# Fitting a nanobody to the strands and helices of ribosomal protein S3AE

A surface built from both strands and helices poses a mixed chemical problem. Exposed backbone offers hydrogen bonds with strict geometry, while small hydrophobic side chains lie among glutamines and charged residues that are already well served by water. A binder has to compensate for the water it displaces from each.

Our target, ribosomal protein S3AE, presents such a site, and our binder is a nanobody. Nothing here has been tested at the bench: structures and binding effects alike are computed.

Target sequence: MTPTPALRQPCPPGACDCGREALLENADSDARILRLTRAEEKRLLERLENLESLADLEKMQQRIYEQLGLRVAVAPGFNEVRSMRGMAVQIDTLPGLCRKTRQAIPTAIRRALEKRPEIAYSLLNAHDLFRDT

Starting nanobody: EVQLVESGGGVVQPGRSLRLSCAASGFTFSEYPMHWVRQAPGKGLEWIGNILFEGTTNYNPSLKSLVTISRDDSTNTLYLQMNSLRAEDTAIYYCARPLKPYGVATMRSLAYWGKGTLVTVSS

Predicted structure:
Amino acid sequence: MTPTPALRQPCPPGACDCGREALLENADSDARILRLTRAEEKRLLERLENLESLADLEKMQQRIYEQLGLRVAVAPGFNEVRSMRGMAVQIDTLPGLCRKTRQAIPTAIRRALEKRPEIAYSLLNAHDLFRDT
Amino acid sequence: EVQLVESGGGVVQPGRSLRLSCAASGFTFSEYPMHWVRQAPGKGLEWIGNILFEGTTNYNPSLKSLVTISRDDSTNTLYLQMNSLRAEDTAIYYCARPLKPYGVATMRSLAYWGKGTLVTVSS
Repeated sequence: MTPTPALRQPCPPGACDCGREALLENADSDARILRLTRAEEKRLLERLENLESLADLEKMQQRIYEQLGLRVAVAPGFNEVRSMRGMAVQIDTLPGLCRKTRQAIPTAIRRALEKRPEIAYSLLNAHDLFRDT
Repeated sequence: EVQLVESGGGVVQPGRSLRLSCAASGFTFSEYPMHWVRQAPGKGLEWIGNILFEGTTNYNPSLKSLVTISRDDSTNTLYLQMNSLRAEDTAIYYCARPLKPYGVATMRSLAYWGKGTLVTVSS
């Protein structure tokens, strides 16, 4: 008997409208997001909360995109302030992605930036073309 | 081959409005954040703002009251609406795309640039 790869379990009825079942029913869809089980989500969030550097953040964003098809972007926010609160952490509204997960990933990244403000400062300096003129 | 072509520039009187366009081809436009940058004569590059893959916009605070960025993924077109133009808004306006559809959105990440379109605001 060959083991079946684990997929994220269905949400309880009425609990979310992520479209998990519609995604599975469409053979042409990209269902990689469903590889993010609840256990893997916890591991991902812990990893994101403990980012070590800007390079580590970029590596994690790449892995999330490659393994799950999920785009995570970090940029200066609308009220650009040199602080972690001024960072825009944007994530897809990808079919199959639960609302709670979509909210938890940016929260984990913000917690990491609060723990290691030097990551946020490196990002802001790399963005600031005005300083390099 | 990635191509970005700006249009809509020209001579305009102060106080008028202008909408610039950026026609994109050679990539899946809807997957990428897009940016506007300008360069006034004799000056360095000035970031105007961006629009992320979900339509969220971020603006240079000094320009936020002047500009609105939008995109139309069905026509692969990026727009820059500029209002109440002033002489200091005279510049070459560029659209730009980052190398990757994800990651840190910095000026270092802007890999593809258009040729630019000149906007001259003269009284």

In the starting model, all three of the nanobody's binding loops reach the target. CDR1 hydrogen-bonds to target Arg71, and CDR2 lays Phe53 across the strands nearby. In CDR3, Gly103 and Ala105 pair with the backbone of the target strand containing Val72 and Val74.

Each step applies one or more replacements, chosen by a script, to the baseline, meaning the best design so far.

## Step 1: Met107Gly

What happens when a CDR3 methionine loses its side chain?

Prediction: The variant scores below the baseline and is set aside. Met107 only grazes target His127 and Leu129, yet with glycine the nanobody cannot be placed reliably. Such light contact explains little, though glycine's flexibility may unsettle the loop.

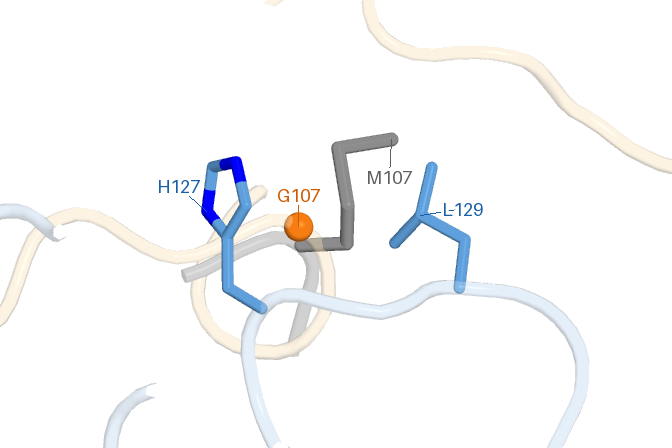
Met107Gly beside target His127 and Leu129, with the old side chain in gray, the new in orange and target residues in blue. Dashes in these pictures mark polar contacts in a single prediction; the text counts only contacts that most of the models share.

## Step 2: Pro33Phe

How does an aromatic ring fare in place of a CDR1 proline?

Prediction: The modelled interface improves, and Phe33 joins the baseline. Proline has no lasting contact with the target, whereas phenylalanine rests against target Ala73. Alanine's small methyl group probably leaves room for the ring while giving it a nonpolar surface to cover.

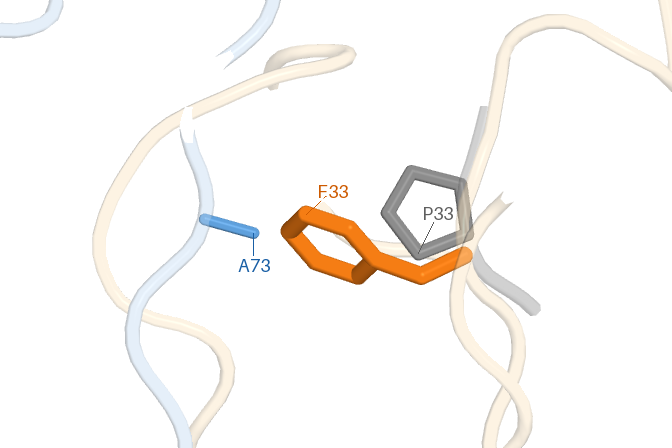
Pro33Phe with target Ala73.

## Step 3: Asn58Leu

Does it matter whether this CDR2 side chain is polar or hydrophobic?

Prediction: The variant scores about level with the baseline, so Asn58 stays. Asparagine skims target Ala75, Pro76, Gly77 and Ala88, while the similarly sized leucine settles against target Ala88 and Gln90. Closer packing brings no evident advantage here.

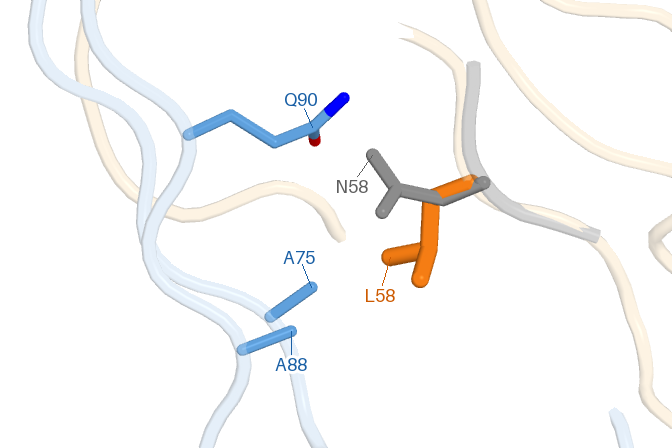
Asn58Leu near target Ala75, Ala88 and Gln90, with the old binder overlaid on the new pose.

## Step 4: Phe53Gly

What follows from swapping CDR2's phenylalanine for glycine?

Prediction: A large predicted loss follows, and the baseline keeps Phe53. Its ring spans two stretches of the target, Arg71 to Ala73 and Gln90 to Asp92. Glycine has no side chain to cover that surface, which probably explains why no dependable binding arrangement emerges.

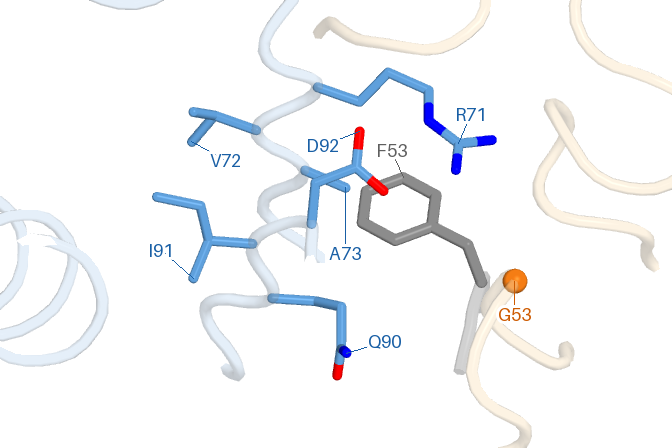
Phe53Gly overlaid on the earlier design's pose, with target Arg71, Val72, Ala73, Gln90, Ile91 and Asp92.

## Step 5: Phe33Pro/Glu54Gly

What if proline returns to CDR1 while a CDR2 glutamate becomes glycine?

Prediction: The pair is predicted to be harmful and is dropped. In the baseline, Phe33 covers target Ala73, and Glu54 hydrogen-bonds to target Thr93 while sitting near the like charge of target Asp92. Removing the glutamate could ease repulsion, but the variant gives up both a ring and a hydrogen-bonding group, and its placement is uncertain. The two effects cannot be separated here.

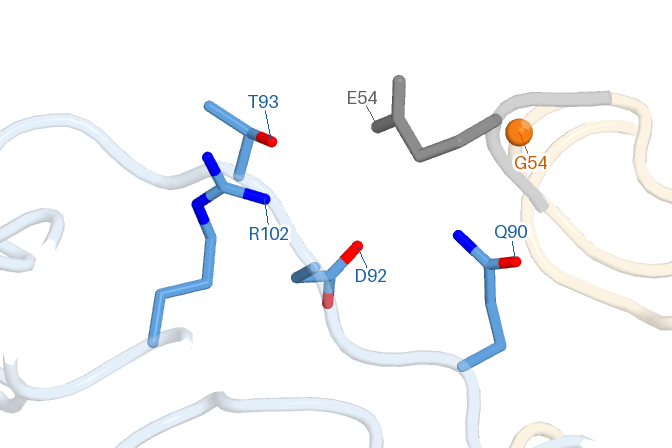
Glu54Gly with target Gln90, Asp92, Thr93 and Arg102.

## Step 6: Phe53Lys/Gly103Asn

How do lysine in CDR2 and asparagine in CDR3 work together?

Prediction: The modelled interface deteriorates sharply, leaving the baseline unchanged. No trustworthy pose is available, so the old contacts are our only guide. Lysine puts a flexible, charged chain where Phe53 covers the target strands. Asparagine may crowd the spot where Gly103 hydrogen-bonds to target Gln61 and the backbone of target Val72 and Val74. Either replacement could be responsible.

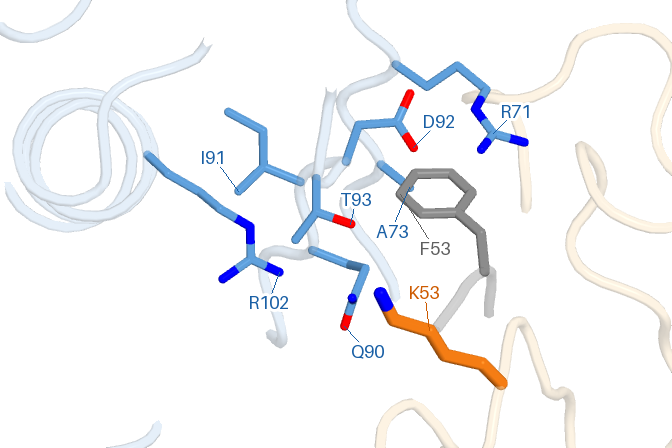
Phe53Lys overlaid on the earlier design's pose, among target residues including Arg71, Ala73, Gln90 and Asp92.

## Step 7: Phe53Leu/Ala105Ser

What about leucine at the same CDR2 position, paired with serine in CDR3?

Prediction: This combination scores below the baseline and is not kept. Leucine preserves the hydrophobic character of Phe53 but lacks its broad, flat face. Serine adds a hydroxyl where Ala105 pairs with the backbone of target Val74. Both might disturb the fit, but the variant's position on the target is unresolved, and neither can be singled out.

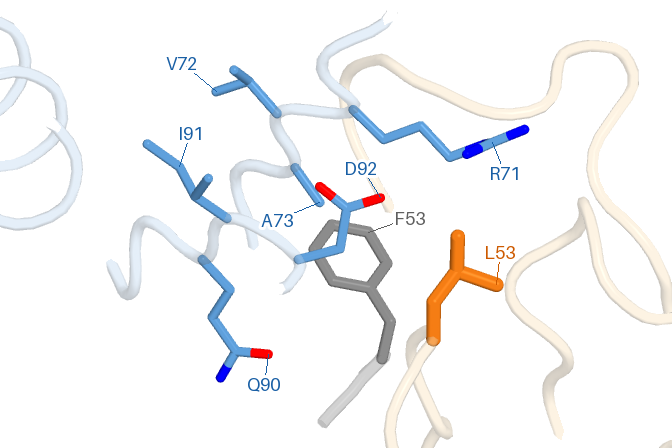
Phe53Leu with target Arg71 to Ala73 and Gln90 to Asp92.

## Step 8: Thr56Leu

What comes of trading a CDR2 threonine for leucine?

Prediction: The result is a predicted gain, and Leu56 is carried forward. Threonine hydrogen-bonds to target Gln90, whereas leucine lies against that same residue. A surface hydrogen bond competes with water, so covering the glutamine may be worth more.

Shifts elsewhere may also contribute. Binder Tyr102 picks up target Arg71, binder Thr106 meets target Ala126, and binder Met107 moves from target Phe130 to Leu129.

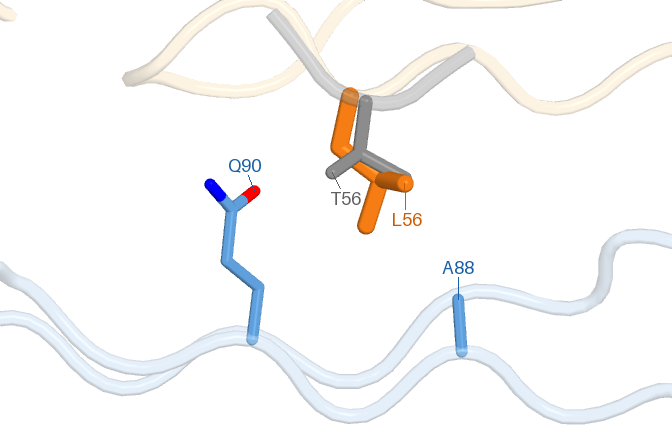
Thr56Leu with target Ala88 and Gln90.

## Step 9: Gly103Tyr/Thr106Leu

How does CDR3 respond to two larger side chains?

Prediction: The variant scores far below the baseline and is discarded. Gly103 normally hydrogen-bonds to target Gln61, Val72 and Val74, while Thr106 nestles against target Leu123, Ala126 and His127. With both enlarged, no convincing pose is found. Tyrosine may obstruct the close backbone approach, which would fit step 6, but neither step changes Gly103 alone.

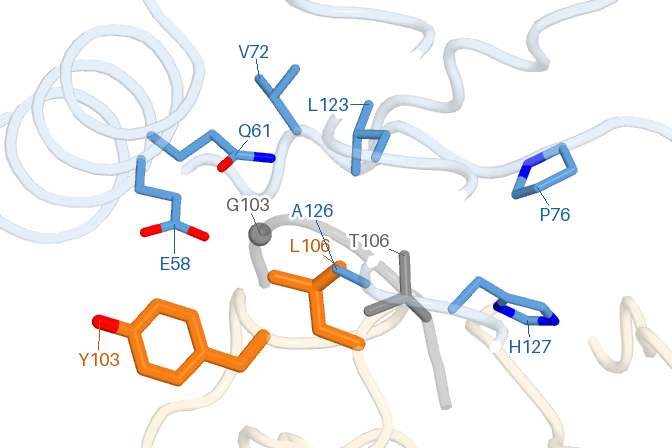
Gly103Tyr/Thr106Leu with target Glu58, Gln61, Val72, Pro76, Leu123, Ala126 and His127.

## Step 10: Lys100Gly

What is the effect of turning a CDR3 lysine into glycine?

Prediction: The modelled interface deteriorates, so Lys100 remains. Lysine only brushes target Gln62, and glycine makes no consistent contact. Elsewhere, binder Tyr102 loses target Arg71, binder Thr106 loses target Ala126, and framework Lys64 takes over from binder Pro61 against target Phe78. These scattered changes suggest that a looser loop alters how the nanobody sits.

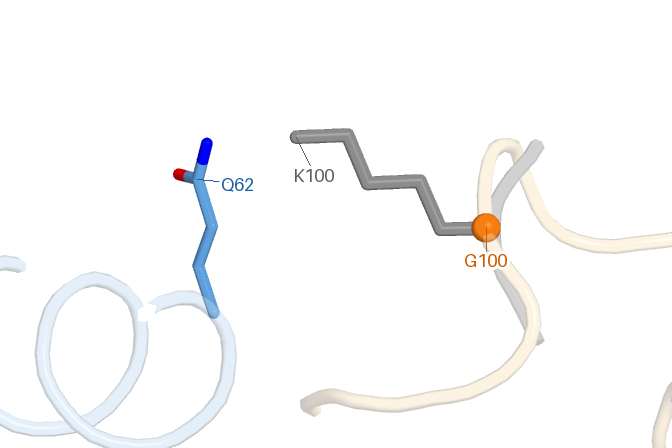
Lys100Gly with target Gln62.

## Step 11: Asn58Leu/Ser109His

How does the CDR2 leucine from step 3 fare alongside a histidine in CDR3?

Prediction: Together they are predicted to be helpful, and both enter the baseline. Leu58 turns asparagine's glancing contacts into packing against target Ala75. His109 hydrogen-bonds to target Glu58, where the shorter serine had no steady partner. Meanwhile, binder Leu52 loses target Gln90, and binder Thr106 loses target Leu123.

The new hydrogen bond is a plausible explanation, since Asn58Leu alone made little difference. However, that was on an earlier baseline, where leucine packed differently, so the credit belongs to the pair.

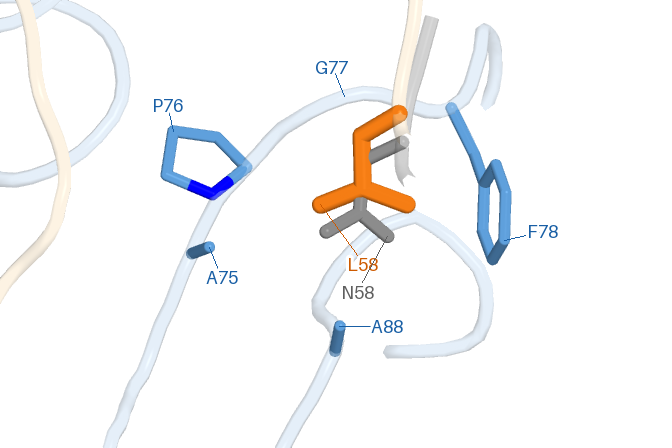
Asn58Leu with target Ala75, Pro76, Gly77, Phe78 and Ala88.

## Step 12: Thr106Asp

What does a negative charge do at this CDR3 position?

Prediction: It is predicted to be harmless but offers no gain, so Thr106 stays. Threonine fits against target Pro76, Ala126 and His127, while aspartate only just reaches His127. Backbone hydrogen bonds from binder Met107 to target His127 and from binder Arg108 to target Ala126 also disappear. The contacts do not explain why these losses cost so little.

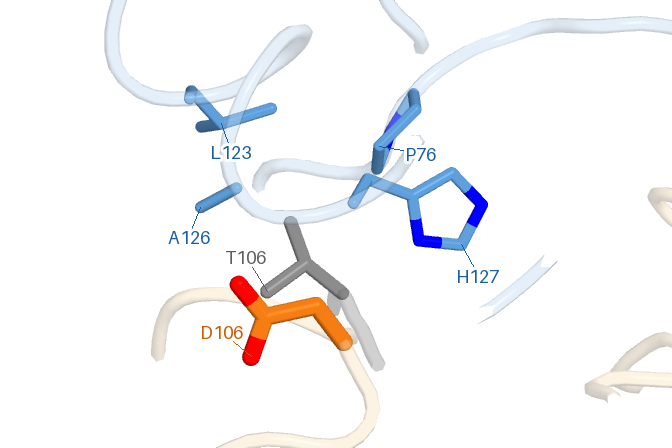
Thr106Asp with target Pro76, Leu123, Ala126 and His127.

## Step 13: Met34Ile/Thr106Asp

And if that aspartate comes with an isoleucine in CDR1?

Prediction: The predicted loss is large, and neither replacement is kept. Asp106 retains packing against target His127, and the same backbone hydrogen bonds vanish as in step 12. The comparison points to Met34Ile, alone or in combination with the aspartate. Neither Met34 nor Ile34 steadily touches the target. This position usually faces a nanobody's core, so branched isoleucine may disturb the support beneath CDR1.

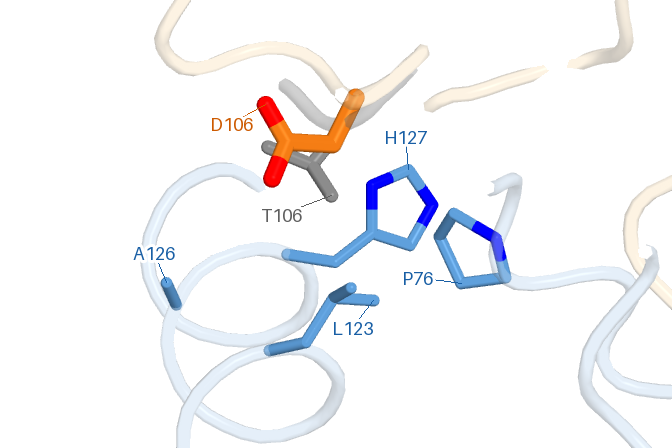
Thr106Asp in the paired variant, with target Pro76, Leu123, Ala126 and His127.

## Step 14: Pro98Ser

What changes when serine replaces a proline near the start of CDR3?

Prediction: The modelled interface is about as good as before, and the baseline retains Pro98. Neither residue holds a contact with the target, and the loop apparently manages without proline's rigidity here.

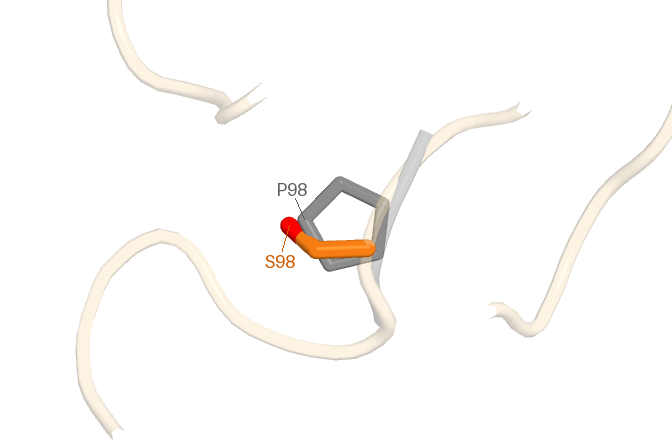
Pro98Ser, with no target residue close enough to be drawn.

## Step 15: Phe33Pro

What does restoring the original CDR1 proline do by itself?

Prediction: The reversal is predicted to be very harmful, so Phe33 stays. Proline gives up the contact with target Ala73. In CDR3, Ala105 also loses target Ala75, and Met107 loses its packing and hydrogen bond with target His127. Together with step 2, this suggests that the ring helps seat the nanobody beyond its own small patch.

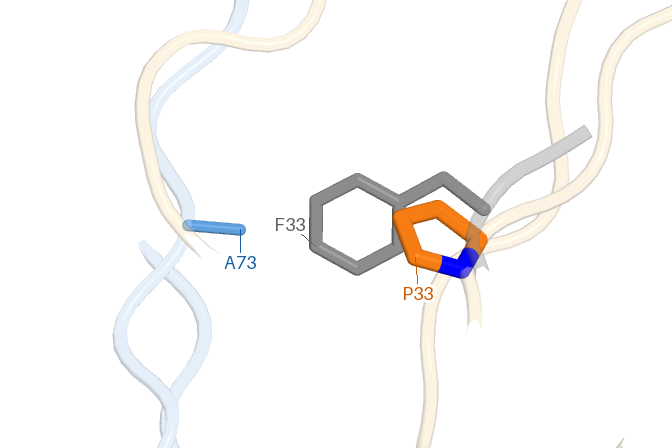
Phe33Pro with target Ala73.

## The resulting design: Pro33Phe/Thr56Leu/Asn58Leu/Ser109His

The best design is the baseline established in step 11. It scores far above the starting nanobody, although confidence in its predicted interface is moderate.

Final sequence: EVQLVESGGGVVQPGRSLRLSCAASGFTFSEYFMHWVRQAPGKGLEWIGNILFEGLTLYNPSLKSLVTISRDDSTNTLYLQMNSLRAEDTAIYYCARPLKPYGVATMRHLAYWGKGTLVTVSS

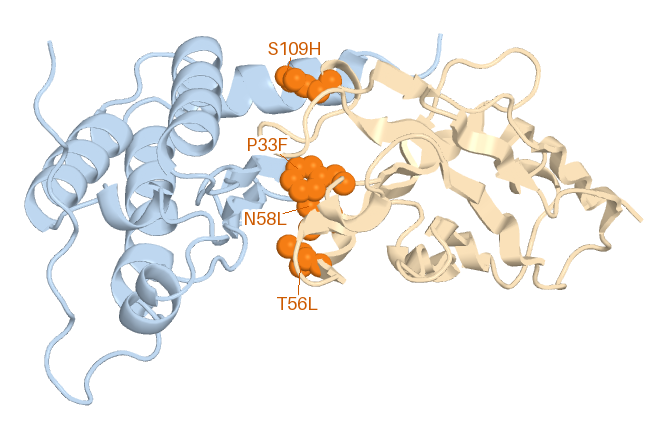
The whole final complex, with the target in pale blue, the binder in pale orange and side chains that differ from the start as orange spheres.

## What this target wants from a binder

The predictions favor hydrophobic cover over the target's strands: aromatic Phe33 on target Ala73, aromatic Phe53 spanning the stretches around target Ala73 and Gln90, and aliphatic Leu56 against target Gln90. They also favor, as a pair, Leu58 on target Ala75 and a hydrogen-bonding His109 beside target Glu58.

In CDR3, the modelled interface uses backbone pairing with target Val72 and Val74. Small residues, Gly103 and Ala105, look the safest choices there, though that evidence comes from paired replacements. Binder positions 98 and 106 are more forgiving, accepting serine and aspartate respectively.

The predictions argue against proline at binder position 33, glycine at 53, 100 or 107, and Met34Ile combined with Thr106Asp. They favor keeping the rings on the strands and preserving the residues that may shape the loops, even those that hardly meet the target.